Residue swaps in a small helical binder for a gluconate 2-dehydrogenase subunit 3 family protein

The target is a gluconate 2-dehydrogenase subunit 3 family protein from a Gammaproteobacteria bacterium; the sequence shown may be one domain of it. The binder is a 68-residue minibinder made of three helices. Every structure and every verdict below is a prediction model's opinion of the interface, computed and never measured at the bench.

Target sequence: MSDLIKSDNPFTEDELAAMRRVAGLMIPASEEFGVPGADDDAIFAAVALRCAEASDVLKAGIAAMESMAGERHDARYVELAADDAGKLAVDLQGARESFMRLLMSNIAQCYYLDDRVLEALDIEPRPPFPEGHEVEQGDWSLLDPVRSRDKFYRPV
Starting binder sequence: SPLDFIKQIFMNIADFLGFPDDFKEDLREFFDELQEASDDFSPEELREIFEELTEAMEDYMAEGRRKR

Predicted starting complex, target first:
């Protein structure tokens, strides 16, 4: 369903293909949990829509990514084996931190909103009007030990 | 379980982005602590965990990079 992406989106077909490759490598389909990957047509269409809000950053990052793919492998990013694509993404983070961070964030957020993903977790997708915003049993302080851990913020 | 699914997602993102073994070990400890705290998280709690992990990875990426 590639026509889920609007024709007036700011990305070219090649730019979309590169971003979609990253999405599928970050969150591949899972047989264990019976869910699609983030490169699914509907999930990625949502990713592309969010990425359009920062199209300048995304386009510049994709161009840098494709330049590195050409220099190192004489190939386009989508043609790279998964290991090579991953090594390139690691190196690109040093030069294009906001590109990779923004792309990761949009991929993760769109993935967790998809009805099929939520159904596999036995979670109602986007709750109906009044009852989805209430937390009757939860004590959100359960996250306090996690939120106070500085391990995620320490430099290696 | 739902926590195992979320853990798998973020472990794979960390692997793809080349996060160091220390970060991945911290991530495993985070899930171990959650499982010790409860075996049964509500849908809202699971969403919050997912969002907090996304933010933690964003912060790690931003903190660990300085333009040179």
């Amino acid at each position: 369903m590639s026509d889920l992406i609007k024709s007036d989106n700011p990305f070219t077909e090649d730019e979309l293909a590169a971003m979609r490759r990253v999405a599928g490598l970050m969150i591949p389909a899972s047989e264990e949990f019976g869910v699609p990957g983030a490169d699914d047509d509907a999930i990625f269409a949502a990713v592309a829509l969010r990425c359009a809000e920062a199209s300048d950053v995304l386009k510049a990052g994709i161009a840098a990514m494709e330049s590195m793919a050409g220099e190192r492998h004489d190939a386009r990013y989508v043609e790279l084996a998964a290991d090579d694509a991953g090594k390139l993404a690691v190196d690109l983070q040093g030069a294009r931190e906001s590109f990779m961070r923004l792309l990761m964030s949009n991929i993760a957020q769109c993935y967790y909103l998809d009805d099929r993903v939520l159904e596999a977790l036995d979670i109602e997708p986007r709750p109906p009007f009044p009852e989805g915003h209430e937390v009757e049993q939860g004590d959100w302080s359960l996250l306090d030990p996690v939120r106070s851990r500085d391990k995620f913020y320490r430099p290696v | 379980s739902p926590l195992d699914f979320i853990k798998q997602i973020f472990m794979n993102i960390a692997d793809f982005l080349g996060f160091p073994d220390d970060f991945k070990e911290d991530l495993r400890e985070f899930f171990d602590e959650l499982q010790e705290a409860s075996d049964d998280f509500s849908p809202e709690e699971l969403r919050e965990i997912f969002e907090e992990l996304t933010e933690a990875m964003e912060d790690y990426m931003a903190e660990g990079r300085r333009k040179r």

The target's site is mostly helical, with a few loops at its edges. Greasy side chains such as Val22, Leu25, Met26, Met100, Met104 and Leu121 line much of it, and aromatic ones such as Phe33, Tyr112, Trp140 and Phe152 add flat surfaces. Charges sit among them: Glu97 is negative, while Arg101, Arg126, Arg149 and Lys151 are positive. The binder's first helix lies along the greasy part, and its second and third helices reach the aromatic and charged parts. The starting design is the first baseline, and each round is compared with the baseline of the moment. Try guessing each outcome before reading on.

Round 1 is p.Glu33Asp/p.Met61Tyr. Binder Glu33, on helix 2, only grazes the target's Arg149. Binder Met61, on helix 3, rests on the target's Gln93, Met100 and Arg101. If p.Glu33Asp/p.Met61Tyr is made, the binder is predicted to bind the target worse, so the baseline stays. Tyr61 keeps all three neighbors and adds Glu97, while Asp33 touches nothing steadily. The listed contacts don't explain the drop, and the two swaps can't be separated.

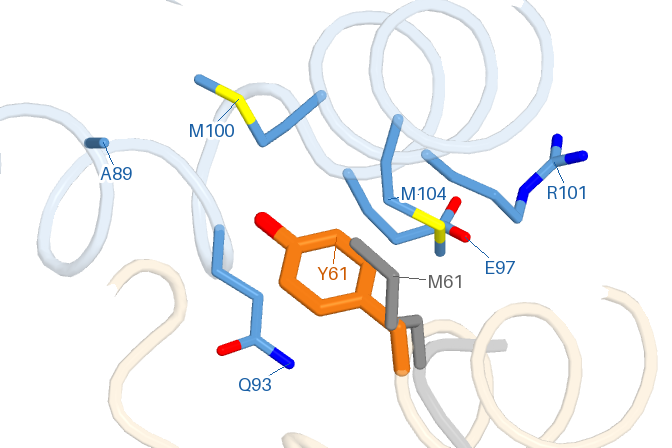
Close-up of p.Met61Tyr near the target's Gln93, Glu97, Met100 and Arg101, with the old side chain gray, the new one orange and the target's residues blue. Only one of the repeated predictions is pictured each time, with dashes for its possible hydrogen bonds; only those that persist from model to model count as bonds in the text.

Round 2 is p.Phe16Met/p.Leu17Tyr, both on helix 1. Phe16 fills a greasy pocket formed by the target's Val22, Leu25, Met26, Gly86 and Ala89. Leu17 touches Met26, Gln93 and Met100, and its own backbone hydrogen-bonds to Gln93. Here's my read on p.Phe16Met/p.Leu17Tyr: probably a loss in predicted affinity, and the baseline stays. Met16 no longer reaches Gly86 or Ala89. Tyr17 gains hydrogen bonds to the backbone of Met100 and Met104, but the backbone bond to Gln93 is gone. One likely reason is that the new polar contacts don't make up for the lost ones.

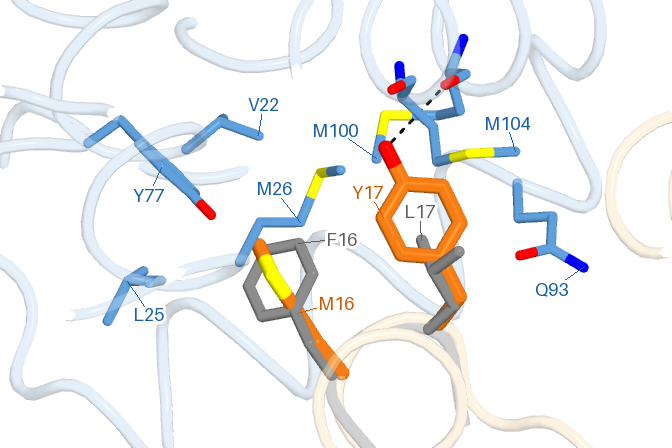
Close-up of p.Phe16Met/p.Leu17Tyr beside the target's Val22, Leu25, Met26, Gln93, Met100 and Met104.

Round 3 is p.Pro2Phe/p.Phe30Trp. Pro2, at the start of helix 1, touches the target's Leu121. Phe30, on helix 2, sits against Val146 and Phe152. Once p.Pro2Phe/p.Phe30Trp is in the sequence, predicted affinity is lower, and the baseline stays. Phe2 adds a contact with Glu124, but Trp30 has no steady contact with the target, and the modelled binder changes position. Trp is bulkier than Phe, so it may simply fit poorly here, though the pairing leaves that unproven.

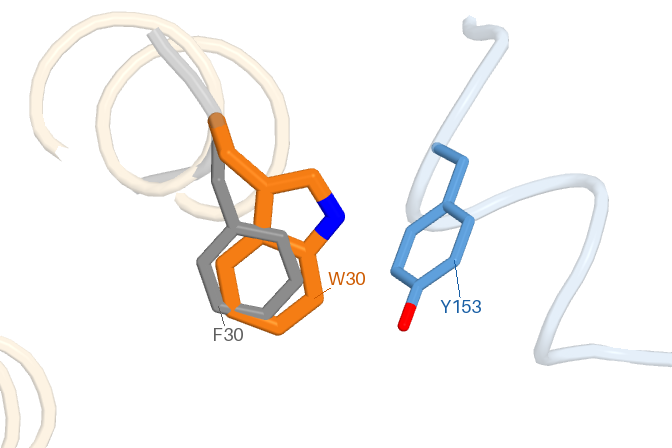
Close-up of p.Phe30Trp near the target's Tyr153, with the old binder laid onto the new pose.

Round 4 is p.Glu29Arg/p.Arg65Ala. Glu29, on helix 2, forms a salt bridge with the target's Arg149. Arg65, near the end of helix 3, lies against Glu97. With p.Glu29Arg/p.Arg65Ala, the predicted affinity of the binder for the target stays where it was, and so does the baseline. Arg29 loses the salt bridge and finds no steady partner, while the small Ala65 still touches Glu97. Perhaps neither charge contributes much in the model, although opposite effects could also cancel.

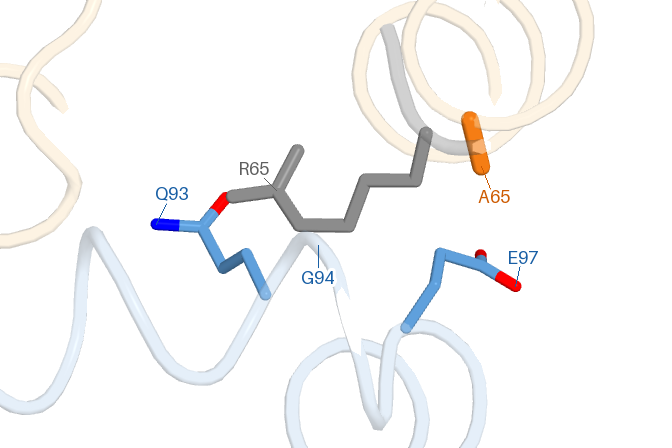
Close-up of p.Arg65Ala near the target's Gln93, Gly94 and Glu97.

Round 5 is p.Glu44Arg/p.Glu58Gln, both on helix 3. Glu44 has no steady contact. Glu58 touches the target's Arg101 and Ser105 and hydrogen-bonds to Ser105. If p.Glu44Arg/p.Glu58Gln is made, the binder is predicted to bind the target equally well, and the baseline is kept. Gln58 keeps the same contacts and the same hydrogen bond, which suggests that polarity matters more than charge at this spot. Arg44 still touches nothing steadily.

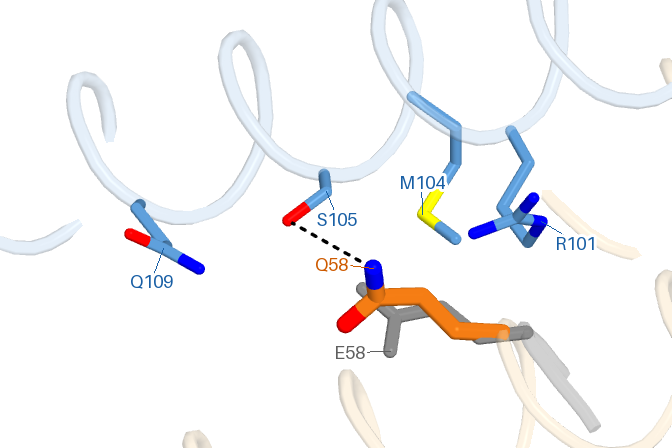
Close-up of p.Glu58Gln beside the target's Arg101 and Ser105.

Round 6 is p.Phe5Leu/p.Asn12Ser, both on helix 1. Phe5 meets the target's Phe33, Val35, Tyr111, Val117 and Leu121. The side chain of Asn12 hydrogen-bonds to the backbone of Leu25 and Met26. Here's my read on p.Phe5Leu/p.Asn12Ser: probably a gain in predicted affinity, so both swaps are carried forward in a new baseline. On paper, contacts are lost: Leu5 keeps only Phe33, Val35 and Leu121, and Ser12 keeps only the bond to Met26. Binder Asp4 now touches Phe33. The smaller side chains may fit more comfortably, but the contacts don't show why, or which swap helps.

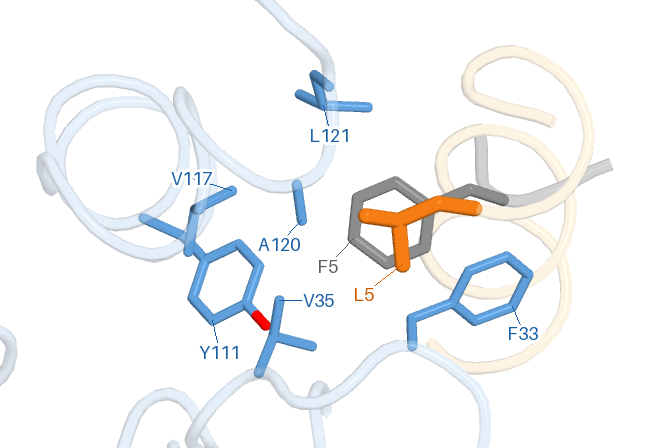
Close-up of p.Phe5Leu near the target's Phe33, Val35, Tyr111, Val117 and Leu121.

Round 7 is p.Arg47Lys/p.Glu52Ala, on helix 3. Arg47 lies against the target's Tyr112, and its backbone hydrogen-bonds there too. Glu52 has no steady contact. Once p.Arg47Lys/p.Glu52Ala is in the sequence, predicted affinity is unchanged, and the baseline stays. Lys47 keeps both interactions with Tyr112, as one might expect when one positive side chain replaces another, and Ala52 is as idle as Glu52 was.

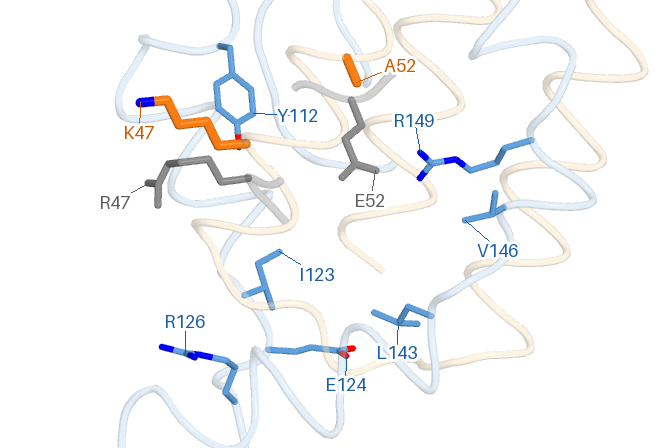
Close-up of p.Arg47Lys/p.Glu52Ala, with the target's Tyr112, Arg126 and Leu143 among the residues drawn.

Round 8 is p.Asp26Ala/p.Met57Asp. Asp26, on helix 2, has no steady contact. Met57, on helix 3, rests on the target's Met104. With p.Asp26Ala/p.Met57Asp, the predicted affinity of the binder for the target falls a long way, and the baseline stays. Ala26 just reaches Leu142, Asp57 scarcely meets Met104, and Arg47 loses its contacts with Tyr112. A likely reason is that a charged side chain is a poor partner for greasy Met104, though Ala26 came along and can't be ruled out.

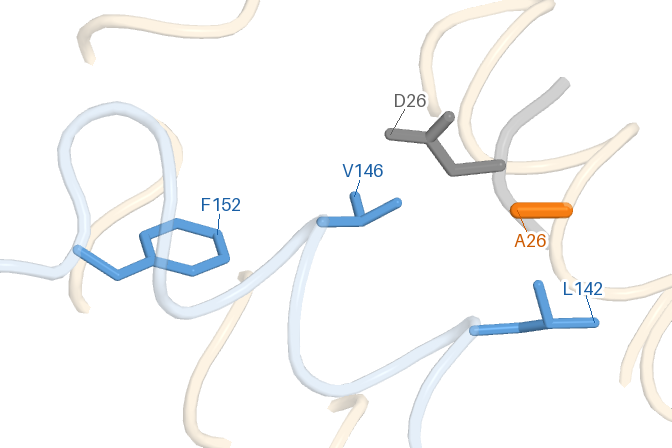
Close-up of p.Asp26Ala near the target's Leu142, Val146 and Phe152.

Round 9 is p.Glu44Ile/p.Glu52Lys, two helix 3 positions without steady contacts. If p.Glu44Ile/p.Glu52Lys is made, the binder is predicted to bind the target equally well, and the baseline stays. Neither new side chain finds a steady partner, which fits the flat result. Binder Arg65 gains a salt bridge with the target's Glu97, with no visible benefit.

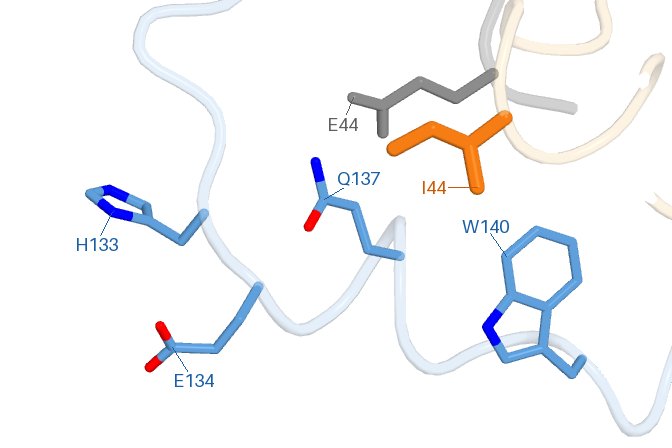
Close-up of p.Glu44Ile near the target's His133, Glu134, Gln137 and Trp140.

Round 10 is p.Met61Arg/p.Glu63Tyr, on helix 3. In this baseline, Met61 touches the target's Met100 and Arg101, and Glu63 has no steady contact. Here's my read on p.Met61Arg/p.Glu63Tyr: probably a loss in predicted affinity, and the baseline stays. Arg61 turns up against Gln93 and close to Arg101, where two positive charges would repel, a plausible cost. Tyr63 makes no steady contact, but the swaps weren't tested apart.

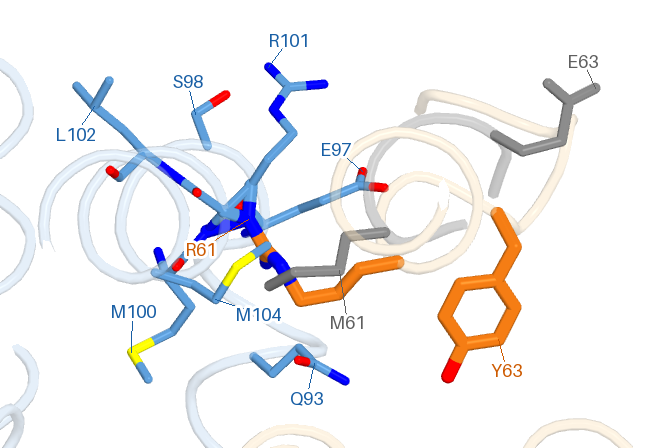
Close-up of p.Met61Arg/p.Glu63Tyr near the target's Gln93, Glu97, Met100 and Arg101.

Round 11 is p.Leu17Pro/p.Glu44Arg. Leu17 again sits among the target's Met26, Gln93 and Met100, with its backbone bonded to Gln93, and Glu44 is still without a steady contact. Once p.Leu17Pro/p.Glu44Arg is in the sequence, predicted affinity is much lower, and the baseline stays. Pro17 loses all of those partners and touches Gly86 and Val90 instead, while Ser12 loses its bond to Met26. Proline is a poor fit within a helix, which probably matters here. Arg44 only brushes Glu131.

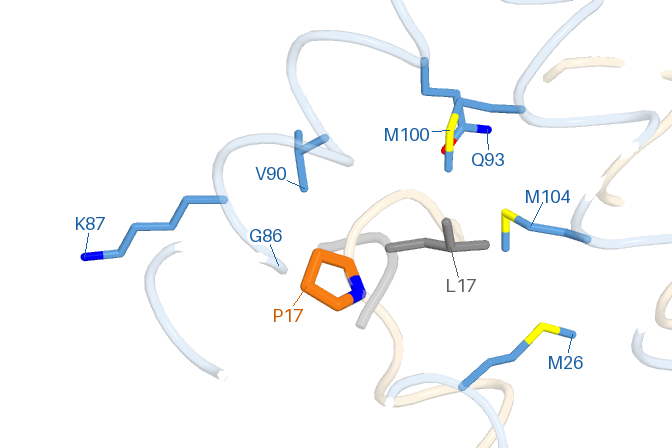
Close-up of p.Leu17Pro near the target's Met26, Gly86, Val90, Gln93 and Met100.

Round 12 is p.Glu52Ala/p.Arg65Ala. Glu52 has no steady contact, and Arg65 lies against the target's Glu97. With p.Glu52Ala/p.Arg65Ala, the predicted affinity of the binder for the target stays where it was, and the baseline is kept. Ala65 still touches Glu97 and Ala52 touches nothing steadily, so the positive charge at 65 again looks dispensable.

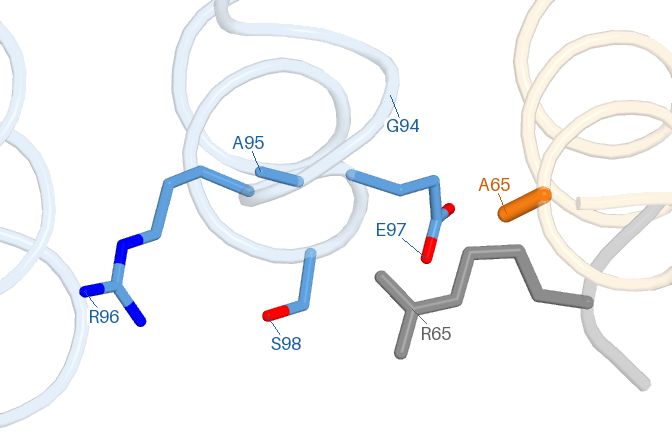
Close-up of p.Arg65Ala near the target's Gly94, Glu97 and Ser98.

Round 13 is p.Arg47Lys/p.Phe50Trp, on helix 3. Arg47 has its two interactions with the target's Tyr112, and Phe50 sits against Ala108 and Tyr112. If p.Arg47Lys/p.Phe50Trp is made, the binder is predicted to bind the target equally well, and the baseline stays. Lys47 behaves like Arg47. Trp50 adds Tyr111 and a hydrogen bond to the backbone of Ala108, so the larger aromatic seems to be tolerated without paying off.

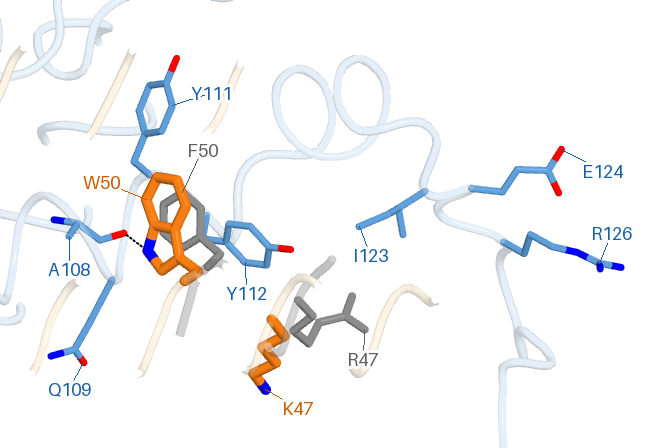
Close-up of p.Arg47Lys/p.Phe50Trp near the target's Ala108, Tyr111 and Tyr112.

Round 14 is p.Phe16Tyr/p.Arg65Ile. Phe16 fills its pocket of Val22, Leu25, Met26, Gly86 and Ala89 on the target, and Arg65 touches Glu97. Here's my read on p.Phe16Tyr/p.Arg65Ile: probably no real difference in predicted affinity, so the baseline stays. Tyr16 keeps the whole pocket and adds a hydrogen bond to the target's Tyr77, and Ile65 still touches Glu97. An aromatic ring of similar size seems to be enough at 16.

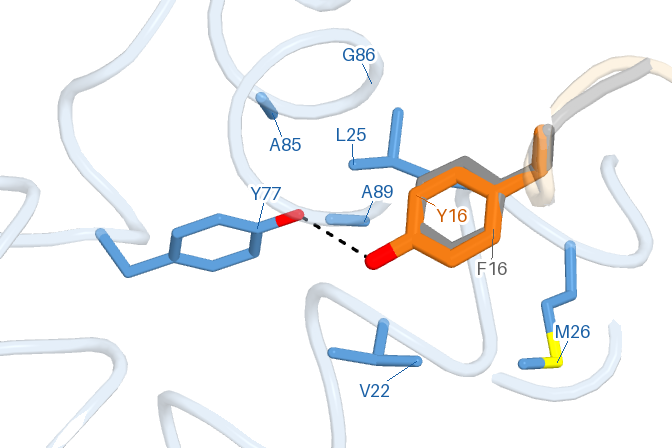
Close-up of p.Phe16Tyr near the target's Val22, Leu25, Met26, Tyr77, Gly86 and Ala89.

Round 15 is p.Arg47Asp/p.Ala62Arg, on helix 3. Arg47 touches and backbone-bonds to the target's Tyr112, and Ala62 just reaches Glu97 and Arg101. Once p.Arg47Asp/p.Ala62Arg is in the sequence, predicted affinity is higher, and both swaps join the baseline. Asp47 keeps the earlier interactions, adds a second hydrogen bond to Tyr112 and forms a salt bridge with Arg126. That pairing of opposite charges is the likeliest help. Arg62 lies against Arg101 despite their like charges, and its share of the gain is unknown.

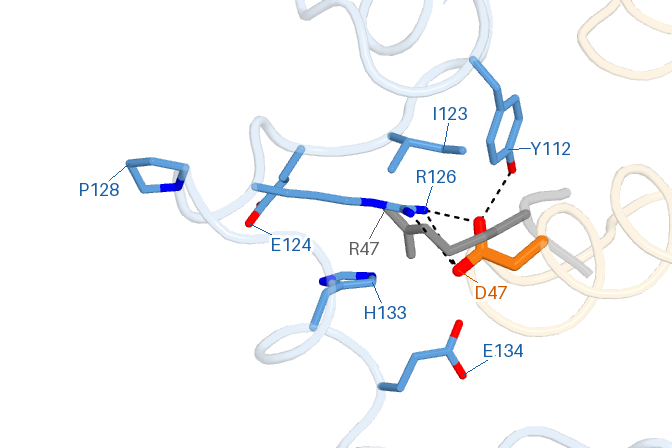
Close-up of p.Arg47Asp near the target's Tyr112, Glu124 and Arg126.

Round 16 is p.Arg65Ala/p.Arg68Gln, at the tail of the binder. Neither arginine has a steady contact in this baseline. With p.Arg65Ala/p.Arg68Gln, the predicted affinity of the binder for the target stays where it was, and the baseline is unchanged. Ala65 touches the target's Glu97 and Gln68 just reaches Gly94, contacts that seem too marginal to matter.

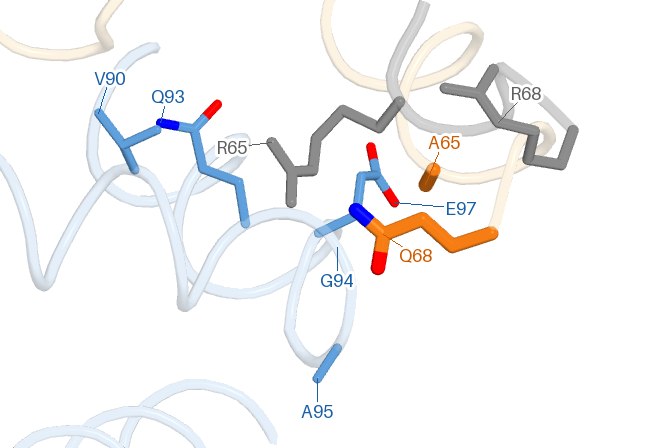
Close-up of p.Arg65Ala/p.Arg68Gln near the target's Gln93, Gly94 and Glu97.

The best design is therefore the one from round 15, which carries p.Phe5Leu/p.Asn12Ser/p.Arg47Asp/p.Ala62Arg. It is predicted to bind far better than the starting design.

Final binder sequence: SPLDLIKQIFMSIADFLGFPDDFKEDLREFFDELQEASDDFSPEELDEIFEELTEAMEDYMREGRRKR

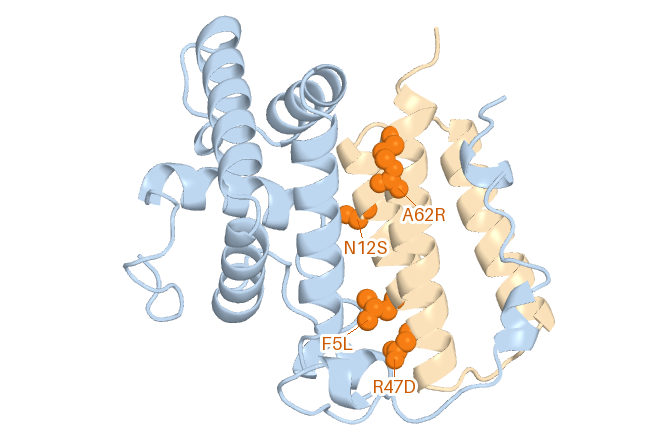
The whole final complex, with the target pale blue, the binder pale orange and the side chains that differ from the start shown as orange spheres.

What does this target want from a binder? The predictions favor a greasy first helix: Leu at 5, Ser at 12 bonded to the backbone of Met26, an aromatic ring at 16 and Leu at 17. Leu5 and Ser12 were only tested together, so their credit is shared. At 17, Tyr came with a loss and Pro with a large one. On the third helix, Met57 and Met61 suit the methionines at 100 and 104, and every replacement tried there came with a loss, though always alongside another swap. Position 50 accepts Phe or Trp. Position 58 needs a polar side chain that can bond to Ser105, charged or not. At 47, the predictions favor a negative charge facing Arg126, with Arg62 as its untested partner in the gain.

Some positions seem to matter little. Position 65 took Ala or Ile without a change, and 52 took Ala or Lys. However, Glu52 pairs with the target's Arg147 in the final model and was not retested there, so it is safer kept. The predictions advise against a charge facing Met104, a proline inside the first helix and, more tentatively, a Trp at 30.